# Exploring a minibinder's interface with an Amycolatopsis monooxygenase

The target is an antibiotic biosynthesis monooxygenase from an unclassified Amycolatopsis, possibly one domain of it: MSDTDVAEGPLPVGIATSTGPVALVGQARILPGKEAEFERLVRSILPKIRQEDGNVHYTVNRSHEDASTYLIYEEWENGASVVKHVQQPFMAEYFGQVPGLVAPGADAPGWSSPL

The starting design is an 82-residue minibinder: DIEKILKYIDEKIDSLPDTEENRIRKKRLRKLKRLAKEYIENATVKKVENSYNPGEVPLLLIDKKTKRVIFYVRGGEYESIQ

Modelled complex:
Amino acid sequence: MSDTDVAEGPLPVGIATSTGPVALVGQARILPGKEAEFERLVRSILPKIRQEDGNVHYTVNRSHEDASTYLIYEEWENGASVVKHVQQPFMAEYFGQVPGLVAPGADAPGWSSPL
Amino acid sequence: DIEKILKYIDEKIDSLPDTEENRIRKKRLRKLKRLAKEYIENATVKKVENSYNPGEVPLLLIDKKTKRVIFYVRGGEYESIQ
């Protein structure tokens, strides 16, 4: 099933060619009972992400309204940085594990300019 | 500029018809506005037009220093897991 990339799925159209700063936000629903496993996985990669060239910020946030819902907020210097990020070997491992942790209804990644 | 952001939020509220579906959106937009005023020195509102959750433009209240999400219009209040 290729529908499981909710936390950080395939890049939005246009991201690869952006030469300016990129912000991304994603909402992921984790299968009930898998939250601790998801958080351990995320914690294992966060320091690596934050050391990548072009990463400005990367935060993972849990909803107060629904304990199985998370929001990922990212800022990158440009689209090329995001492309390199999703190609990292540690991200391939993450992408391989996330499908077993998420509920159906994966969302596509996005980007925008700040207000 | 906080005044520009607050005006944008008001315009979004005014643009939404008074339907049951929009009742929750308006409630959360009003809460976002209140929190943005309360946290003016330590947080900023972020508009993300494309996201992993396509459809509507997501609005977030973000801690300026840590960039952690305090509030998300589509999901309410959040806490960092870092």
């Amino acid at each position: 099933m290729s529908d499981t990339d909710v936390a950080e799925g395939p890049l939005p159209v246009g991201i690869a060619t952006s030469t300016g700063p990129v912000a991304l936000v994603g909402q992921a629903r984790i299968l009930p009972g898998k939250e601790a496993e998801f958080e351990r996985l995320v914690r294992s990669i966060l320091p690596k992400i934050r050391q990548e060239d072009g990463n400005v910020h990367y935060t993972v946030n849990r909803s107060h309204e629904d304990a199985s819902t998370y929001l990922i907020y990212e800022e990158w210097e440009n689209g090329a940085s995001v492309v390199k990020h999703v190609q990292q070997p540690f991200m391939a491992e993450y992408f391989g594990q996330v499908p077993g942790l998420v509920a159906p209804g994966a969302d596509a990644p996005g980007w925008s300019s700040p207000l | 500029d906080i005044e520009k952001i607050l005006k944008y939020i008001d315009e979004k509220i005014d643009s939404l018809p008074d339907t049951e579906e929009n009742r929750i959106r308006k409630k959360r937009l009003r809460k976002l506005k209140r929190l943005a005023k309360e946290y003016i020195e330590n947080a900023t509102v972020k508009k993300v037009e494309n996201s992993y959750n396509p459809g509507e433009v997501p609005l977030l209240l973000i801690d300026k220093k840590t960039k952690r999400v305090i509030f998300y219009v589509r999901g309410g209040e959040y806490e960092s897991i870092q």

The site spans the target's sheet, including V25, T59 to S63, L71 and Y73, with neighbouring loops and a helix bearing E39 and R43. Initially, binder E77, E79 and I81 pair backbone to backbone with target H64, R62 and V60.

All structures and binding outcomes here are computed predictions rather than measurements. Below, residues belong to the binder unless marked as the target's.

## S51A/P58F

Problem: Loop residue S51 grazes target V25, and strand residue P58 rests against it. Does S51A/P58F undermine the starting design?

Solution: Yes, predicted binding is far worse. No reliable pose emerges, so contacts cannot explain why.

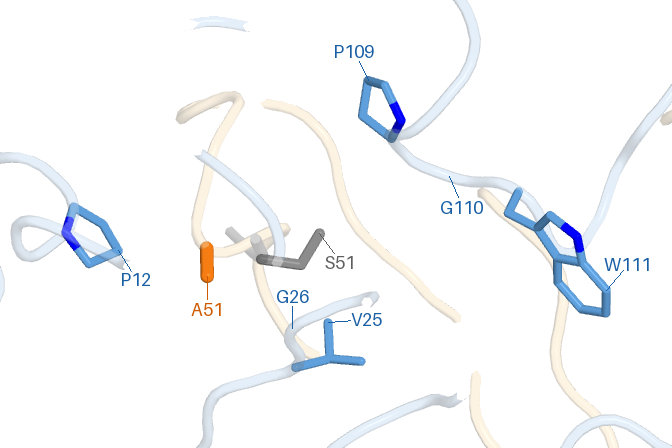
S51A near target P12, V25 and W111, with the old side chain gray, the new one orange and target residues blue. These views use one predicted model apiece and draw its polar contacts as dashes; the discussion ignores those that don't recur across predictions.

## V48M/R74K

Problem: V48, on the first strand, touches target A23 and V25; loop residue R74 has no steady partner. Is V48M/R74K favourable?

Solution: Yes, predicted binding improves, and both swaps carry forward. M48 adds target L24 and W111, while K74 remains unengaged. Methionine's longer nonpolar reach plausibly helps, though neither swap is tested alone.

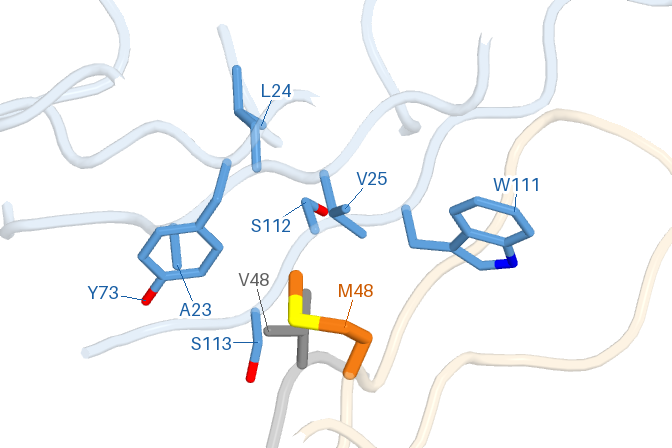
V48M beside target A23, L24, V25 and W111.

## G76D

Problem: G76, on the fourth strand, brushes target E65. Does G76D improve, impair or maintain binding?

Solution: It likely impairs binding severely, leaving no dependable pose. Aspartate may repel target E65 or crowd a space suited to glycine.

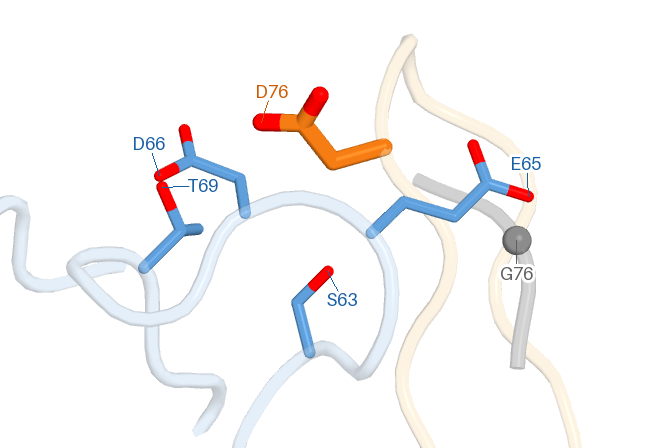
G76D overlaid on the earlier pose, near target E65 and D66.

## P58F

Problem: P58 now lacks a steady target contact. Is P58F a gain-of-binding candidate?

Solution: No, it is predicted to lose binding. F58 reaches target V25 and L71, but the binder shifts, separating M48 from target W111 and L60 from target V25. Fitting the ring may cost existing packing.

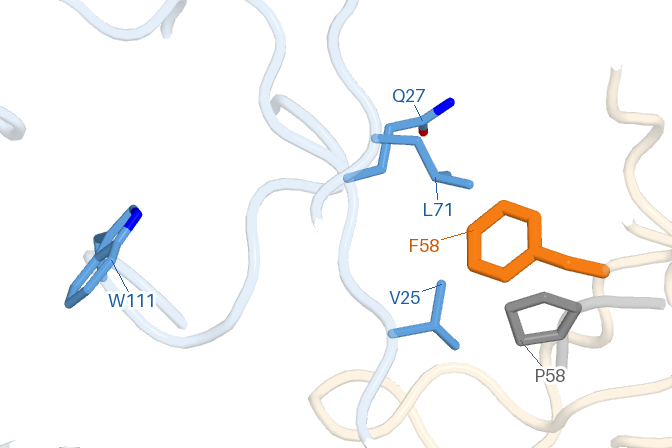
P58F beside target V25, Q27 and L71.

## S51A/P58F with M48 and K74

Problem: S51 now skims target G110, and P58 is unengaged. Does S51A/P58F bind better or worse than the best design so far?

Solution: Worse, in the prediction. A51 touches target P12 and pairs with target V25's backbone, while F58 meets target V25, Q27 and L71. The pose again shifts and M48 loses target W111, suggesting the same difficulty fitting the ring.

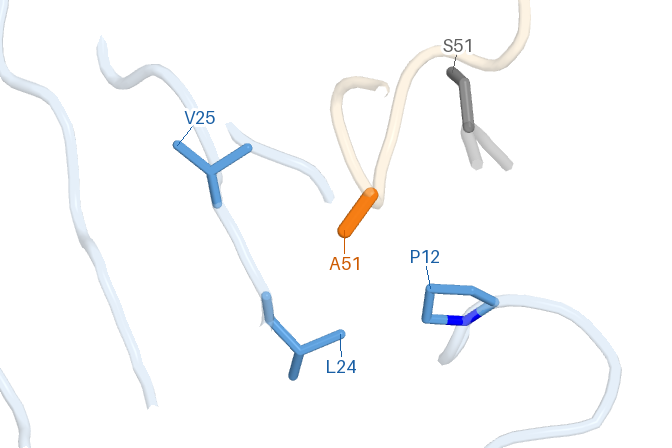
S51A near target P12, L24 and V25, with the old binder overlaid on the new pose.

## E49P

Problem: E49, on the first strand, just reaches target S112. True or false: E49P boosts affinity.

Solution: False; predicted affinity falls. P49 meets target G110 and W111, but M48 loses target A23, L24 and W111. Proline's constrained backbone may displace its neighbour.

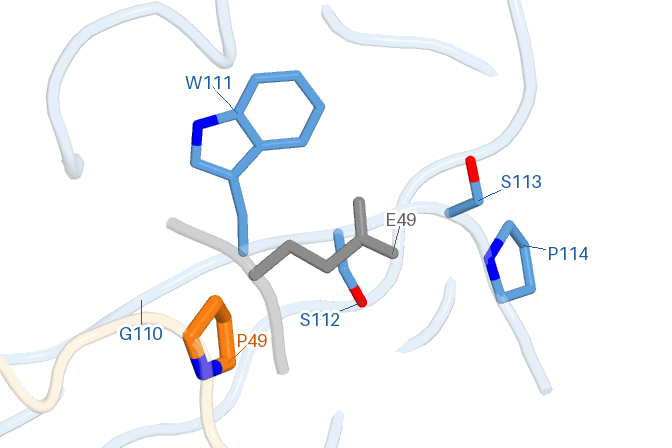
E49P beside target G110, W111 and S112.

## I81R

Problem: Near the binder's end, I81 nestles against target E39, V60 and Y70. Does I81R undermine the interface?

Solution: Yes, predicted binding drops sharply, with no trustworthy pose. Despite nearby target E39, this partly nonpolar niche probably accommodates a long, charged side chain poorly.

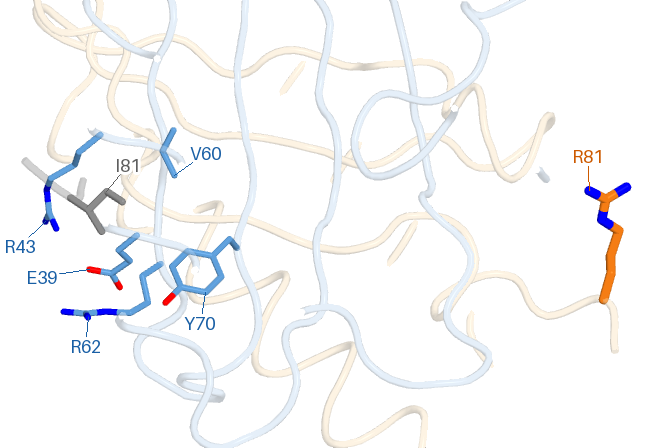
I81R overlaid on the earlier pose, near target E39, R43, V60 and Y70.

## P54H/E56Q

Problem: Loop residues P54 and E56 make no lasting target contact. Is P54H/E56Q favourable?

Solution: No, it is predicted to be very unfavourable, and no reliable pose forms. Contacts offer no explanation, though the loop's shape may matter.

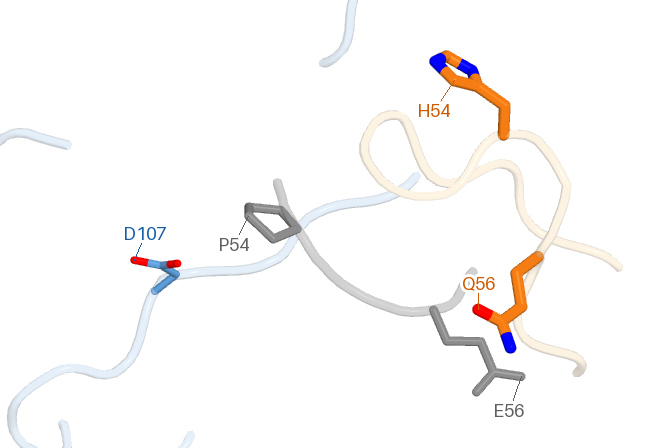
P54H/E56Q overlaid on the earlier pose, near target D107.

## E49P/Y72D

Problem: E49 grazes target S112, and Y72, on the third strand, leans on target L71. Estimate how E49P/Y72D affects binding.

Solution: It likely improves binding, and both swaps are kept. P49 settles against target S112, D72 scarcely reaches target L71, and I81 gains target R43. Since E49P alone hurts, Y72D appears to help, independently or together with proline; the contacts leave the reason unclear.

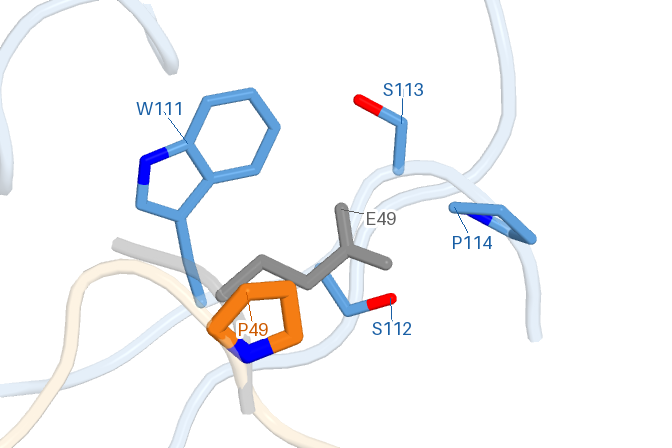
E49P near target W111, S112 and P114.

## I81Y

Problem: I81 now touches target E39, R43, V60 and Y70. Is I81Y a gain-of-binding candidate?

Solution: No, the predicted loss is large. Y81 keeps the backbone bond to target V60 but trades target Y70 for V42. The bulky ring probably fits less well than isoleucine.

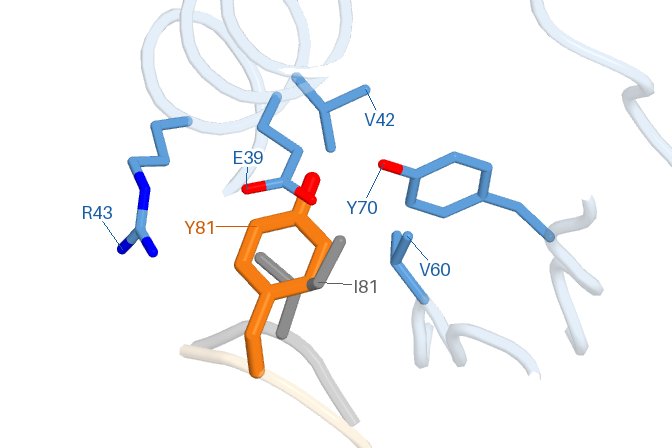
I81Y among target E39, V42, R43, V60 and Y70.

## M48Q/I62L

Problem: M48 covers target A23 to V25, Y73 and G110 to S112; I62, on the second strand, touches target Y73. Is binding better or worse with M48Q/I62L?

Solution: Far worse, as modelled. L62 retains target Y73, but Q48 merely brushes target V25. A polar amide probably suits this patch poorly, although I62L may contribute.

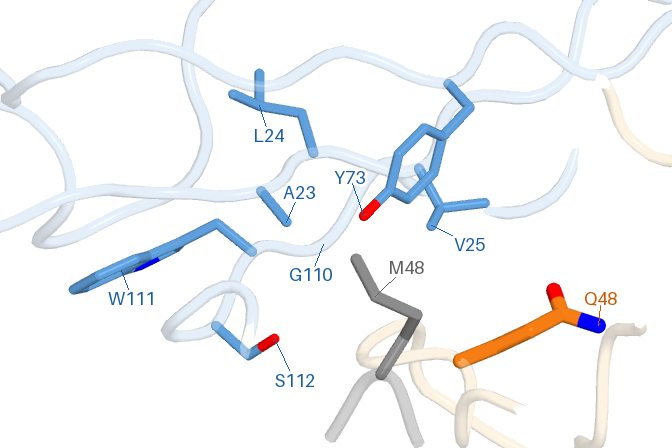
M48Q near target A23, V25, Y73 and W111.

## P58F with P49 and D72

Problem: P58 still has no steady partner. True or false: P58F boosts affinity in this background.

Solution: True; predicted affinity rises, and the swap is kept. F58 lies against target V25 and D72 gains target L71, without the earlier pose shift. Removing bulky Y72 may have made room for phenylalanine.

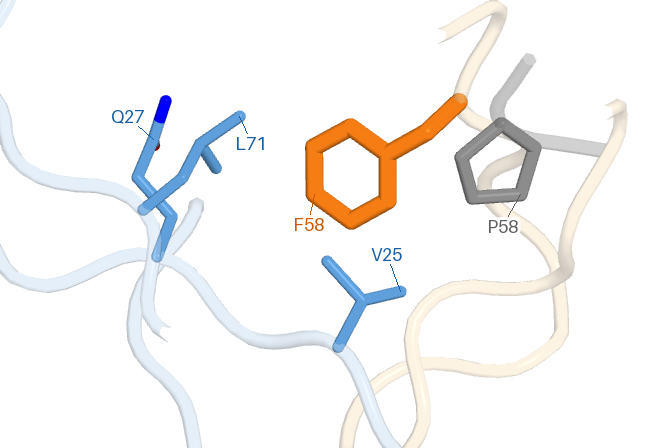
P58F near target V25, Q27 and L71.

## V69S/I81M

Problem: Loop residue V69 touches target N61 and bonds to it through its backbone; I81 contacts target E39, R43, V60 and Y70. Does V69S/I81M undermine the best design so far?

Solution: Yes, predicted binding is much poorer, with no credible pose. Losing either branched, nonpolar side chain could be responsible.

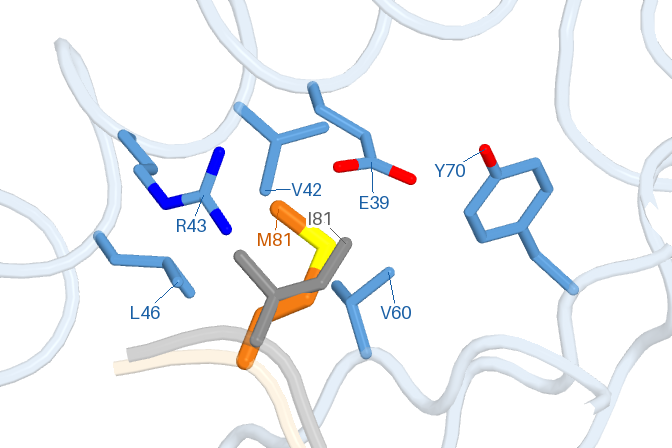
I81M among target E39, R43, V60 and Y70.

## K46R

Problem: K46, on the first strand, lightly touches target Y73. Is K46R favourable?

Solution: It is predicted to be neutral and is not kept. R46 hydrogen-bonds to target Y73 and S112, while S80 loses its bond to target V60. These changes may offset each other.

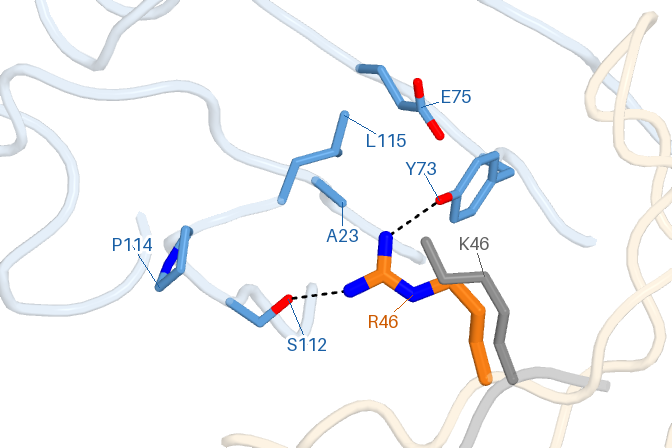
K46R near target Y73, E75 and S112.

## N53W/Y78V

Problem: Loop residue N53 is unengaged; Y78, on the fourth strand, covers target N61, R62, S63 and L71. Estimate the effect of N53W/Y78V.

Solution: It likely impairs binding greatly. W53 only skims target D107, V78 misses target L71, and backbone bonds from K67 and V69 disappear. Valine may be too short, though its effect is not isolated.

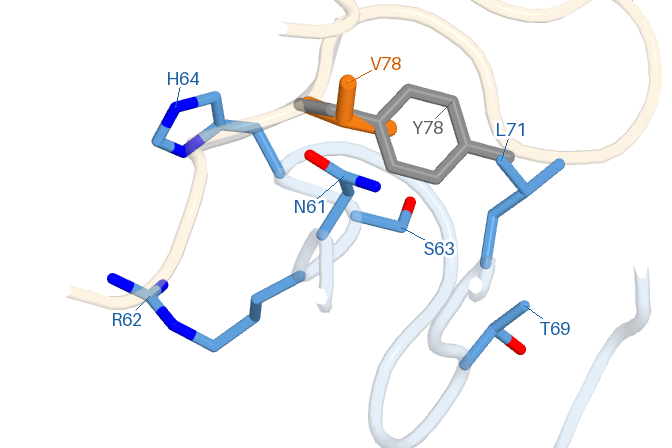
Y78V beside target N61, R62, S63 and L71.

## E79G/S80R

Problem: On the fourth strand, E79 forms a salt bridge with target R62 and touches target H64; S80 bonds to target V60's backbone. Does E79G/S80R gain binding?

Solution: No, predicted binding declines. G79 keeps only its backbone pairing, and R80 approaches target R50. Both lost attraction and new repulsion could contribute.

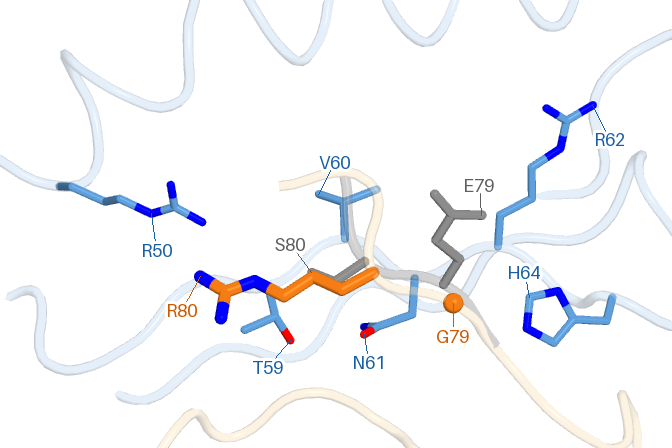
E79G/S80R near target R50, V60, R62 and H64.

## D72E/Y78R

Problem: D72 and Y78 both touch target L71, with Y78 also spanning target N61 to S63. Is binding better or worse with D72E/Y78R?

Solution: Worse, by prediction. Those contacts persist and R78 bonds to target N61's backbone, but K67 loses packing with target E75 and S80 its bond to target V60. Arginine may replace the ring imperfectly, though D72E could also matter.

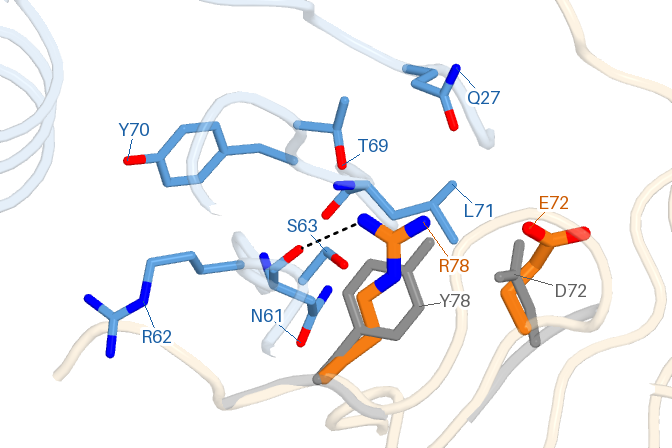
D72E/Y78R beside target N61, S63 and L71.

## N50D/E79N

Problem: Loop residue N50 grazes target D107 and P109, while E79 pairs its charge with target R62. True or false: N50D/E79N boosts affinity.

Solution: False; expected affinity falls. D50 has no steady contact, and N79 gains a hydrogen bond to target H64 but loses the salt bridge. That loss, or repulsion between D50 and target D107, may explain it.

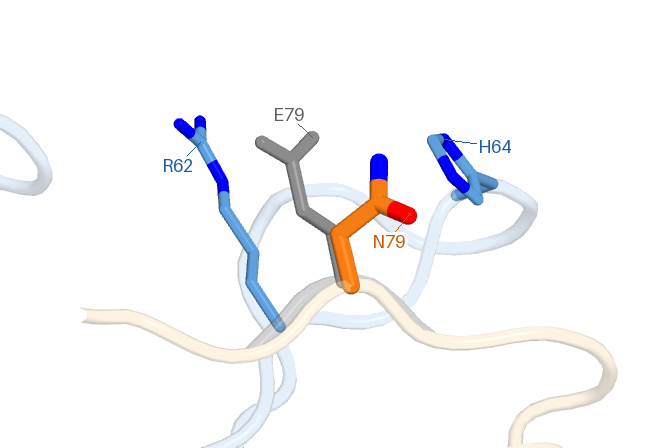
E79N beside target R62 and H64.

## I62Y

Problem: I62 rests against target Y73. Does I62Y undermine the best design so far?

Solution: Yes, predicted binding is far worse. Y62 still meets target Y73, but K67 loses its backbone bond to target T59 and its packing with target Y73 and E75. The larger ring probably pushes that loop aside.

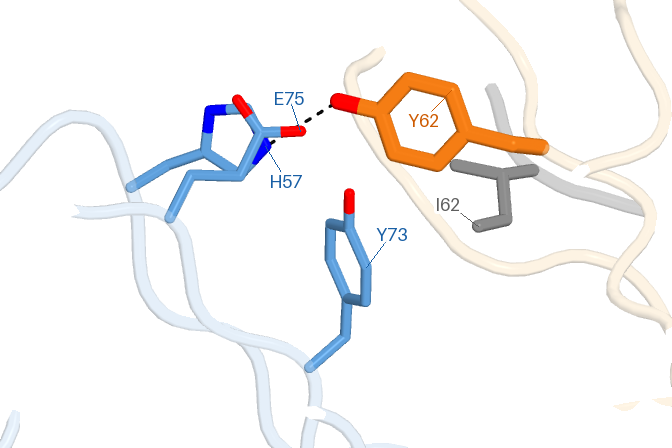
I62Y near target H57, Y73 and E75.

## What this target wants

The best design overall carries V48M/E49P/P58F/Y72D/R74K and is predicted to bind far better than the start: DIEKILKYIDEKIDSLPDTEENRIRKKRLRKLKRLAKEYIENATVKKMPNSYNPGEVFLLLIDKKTKRVIFDVKGGEYESIQ

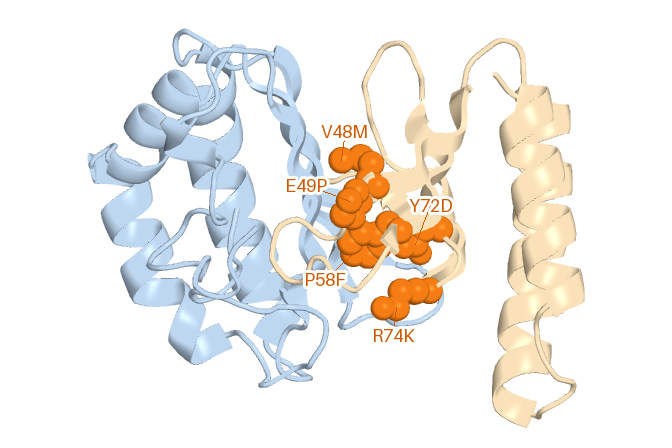
The final complex, with the target pale blue, the binder pale orange and changed side chains as orange spheres.

The predictions favour keeping the backbone pairing of E77, E79 and I81 with target H64, R62 and V60. Along that stretch they prefer isoleucine at 81 and, judging from paired swaps, an aromatic ring at 78, an acid at 79 and a small polar residue at 80.

Around target V25 and Y73, they favour nonpolar packing from methionine at 48, isoleucine at 62 and phenylalanine at 58, which helps only once P49 and D72 are present. They also favour preserving the backbone bonds from K67 and V69 to target T59 and N61.

They argue against arginine or tyrosine at 81, tyrosine at 62, aspartate at 76 and, less certainly, glutamine at 48. Extra contacts tend to bring no predicted benefit when they displace existing ones.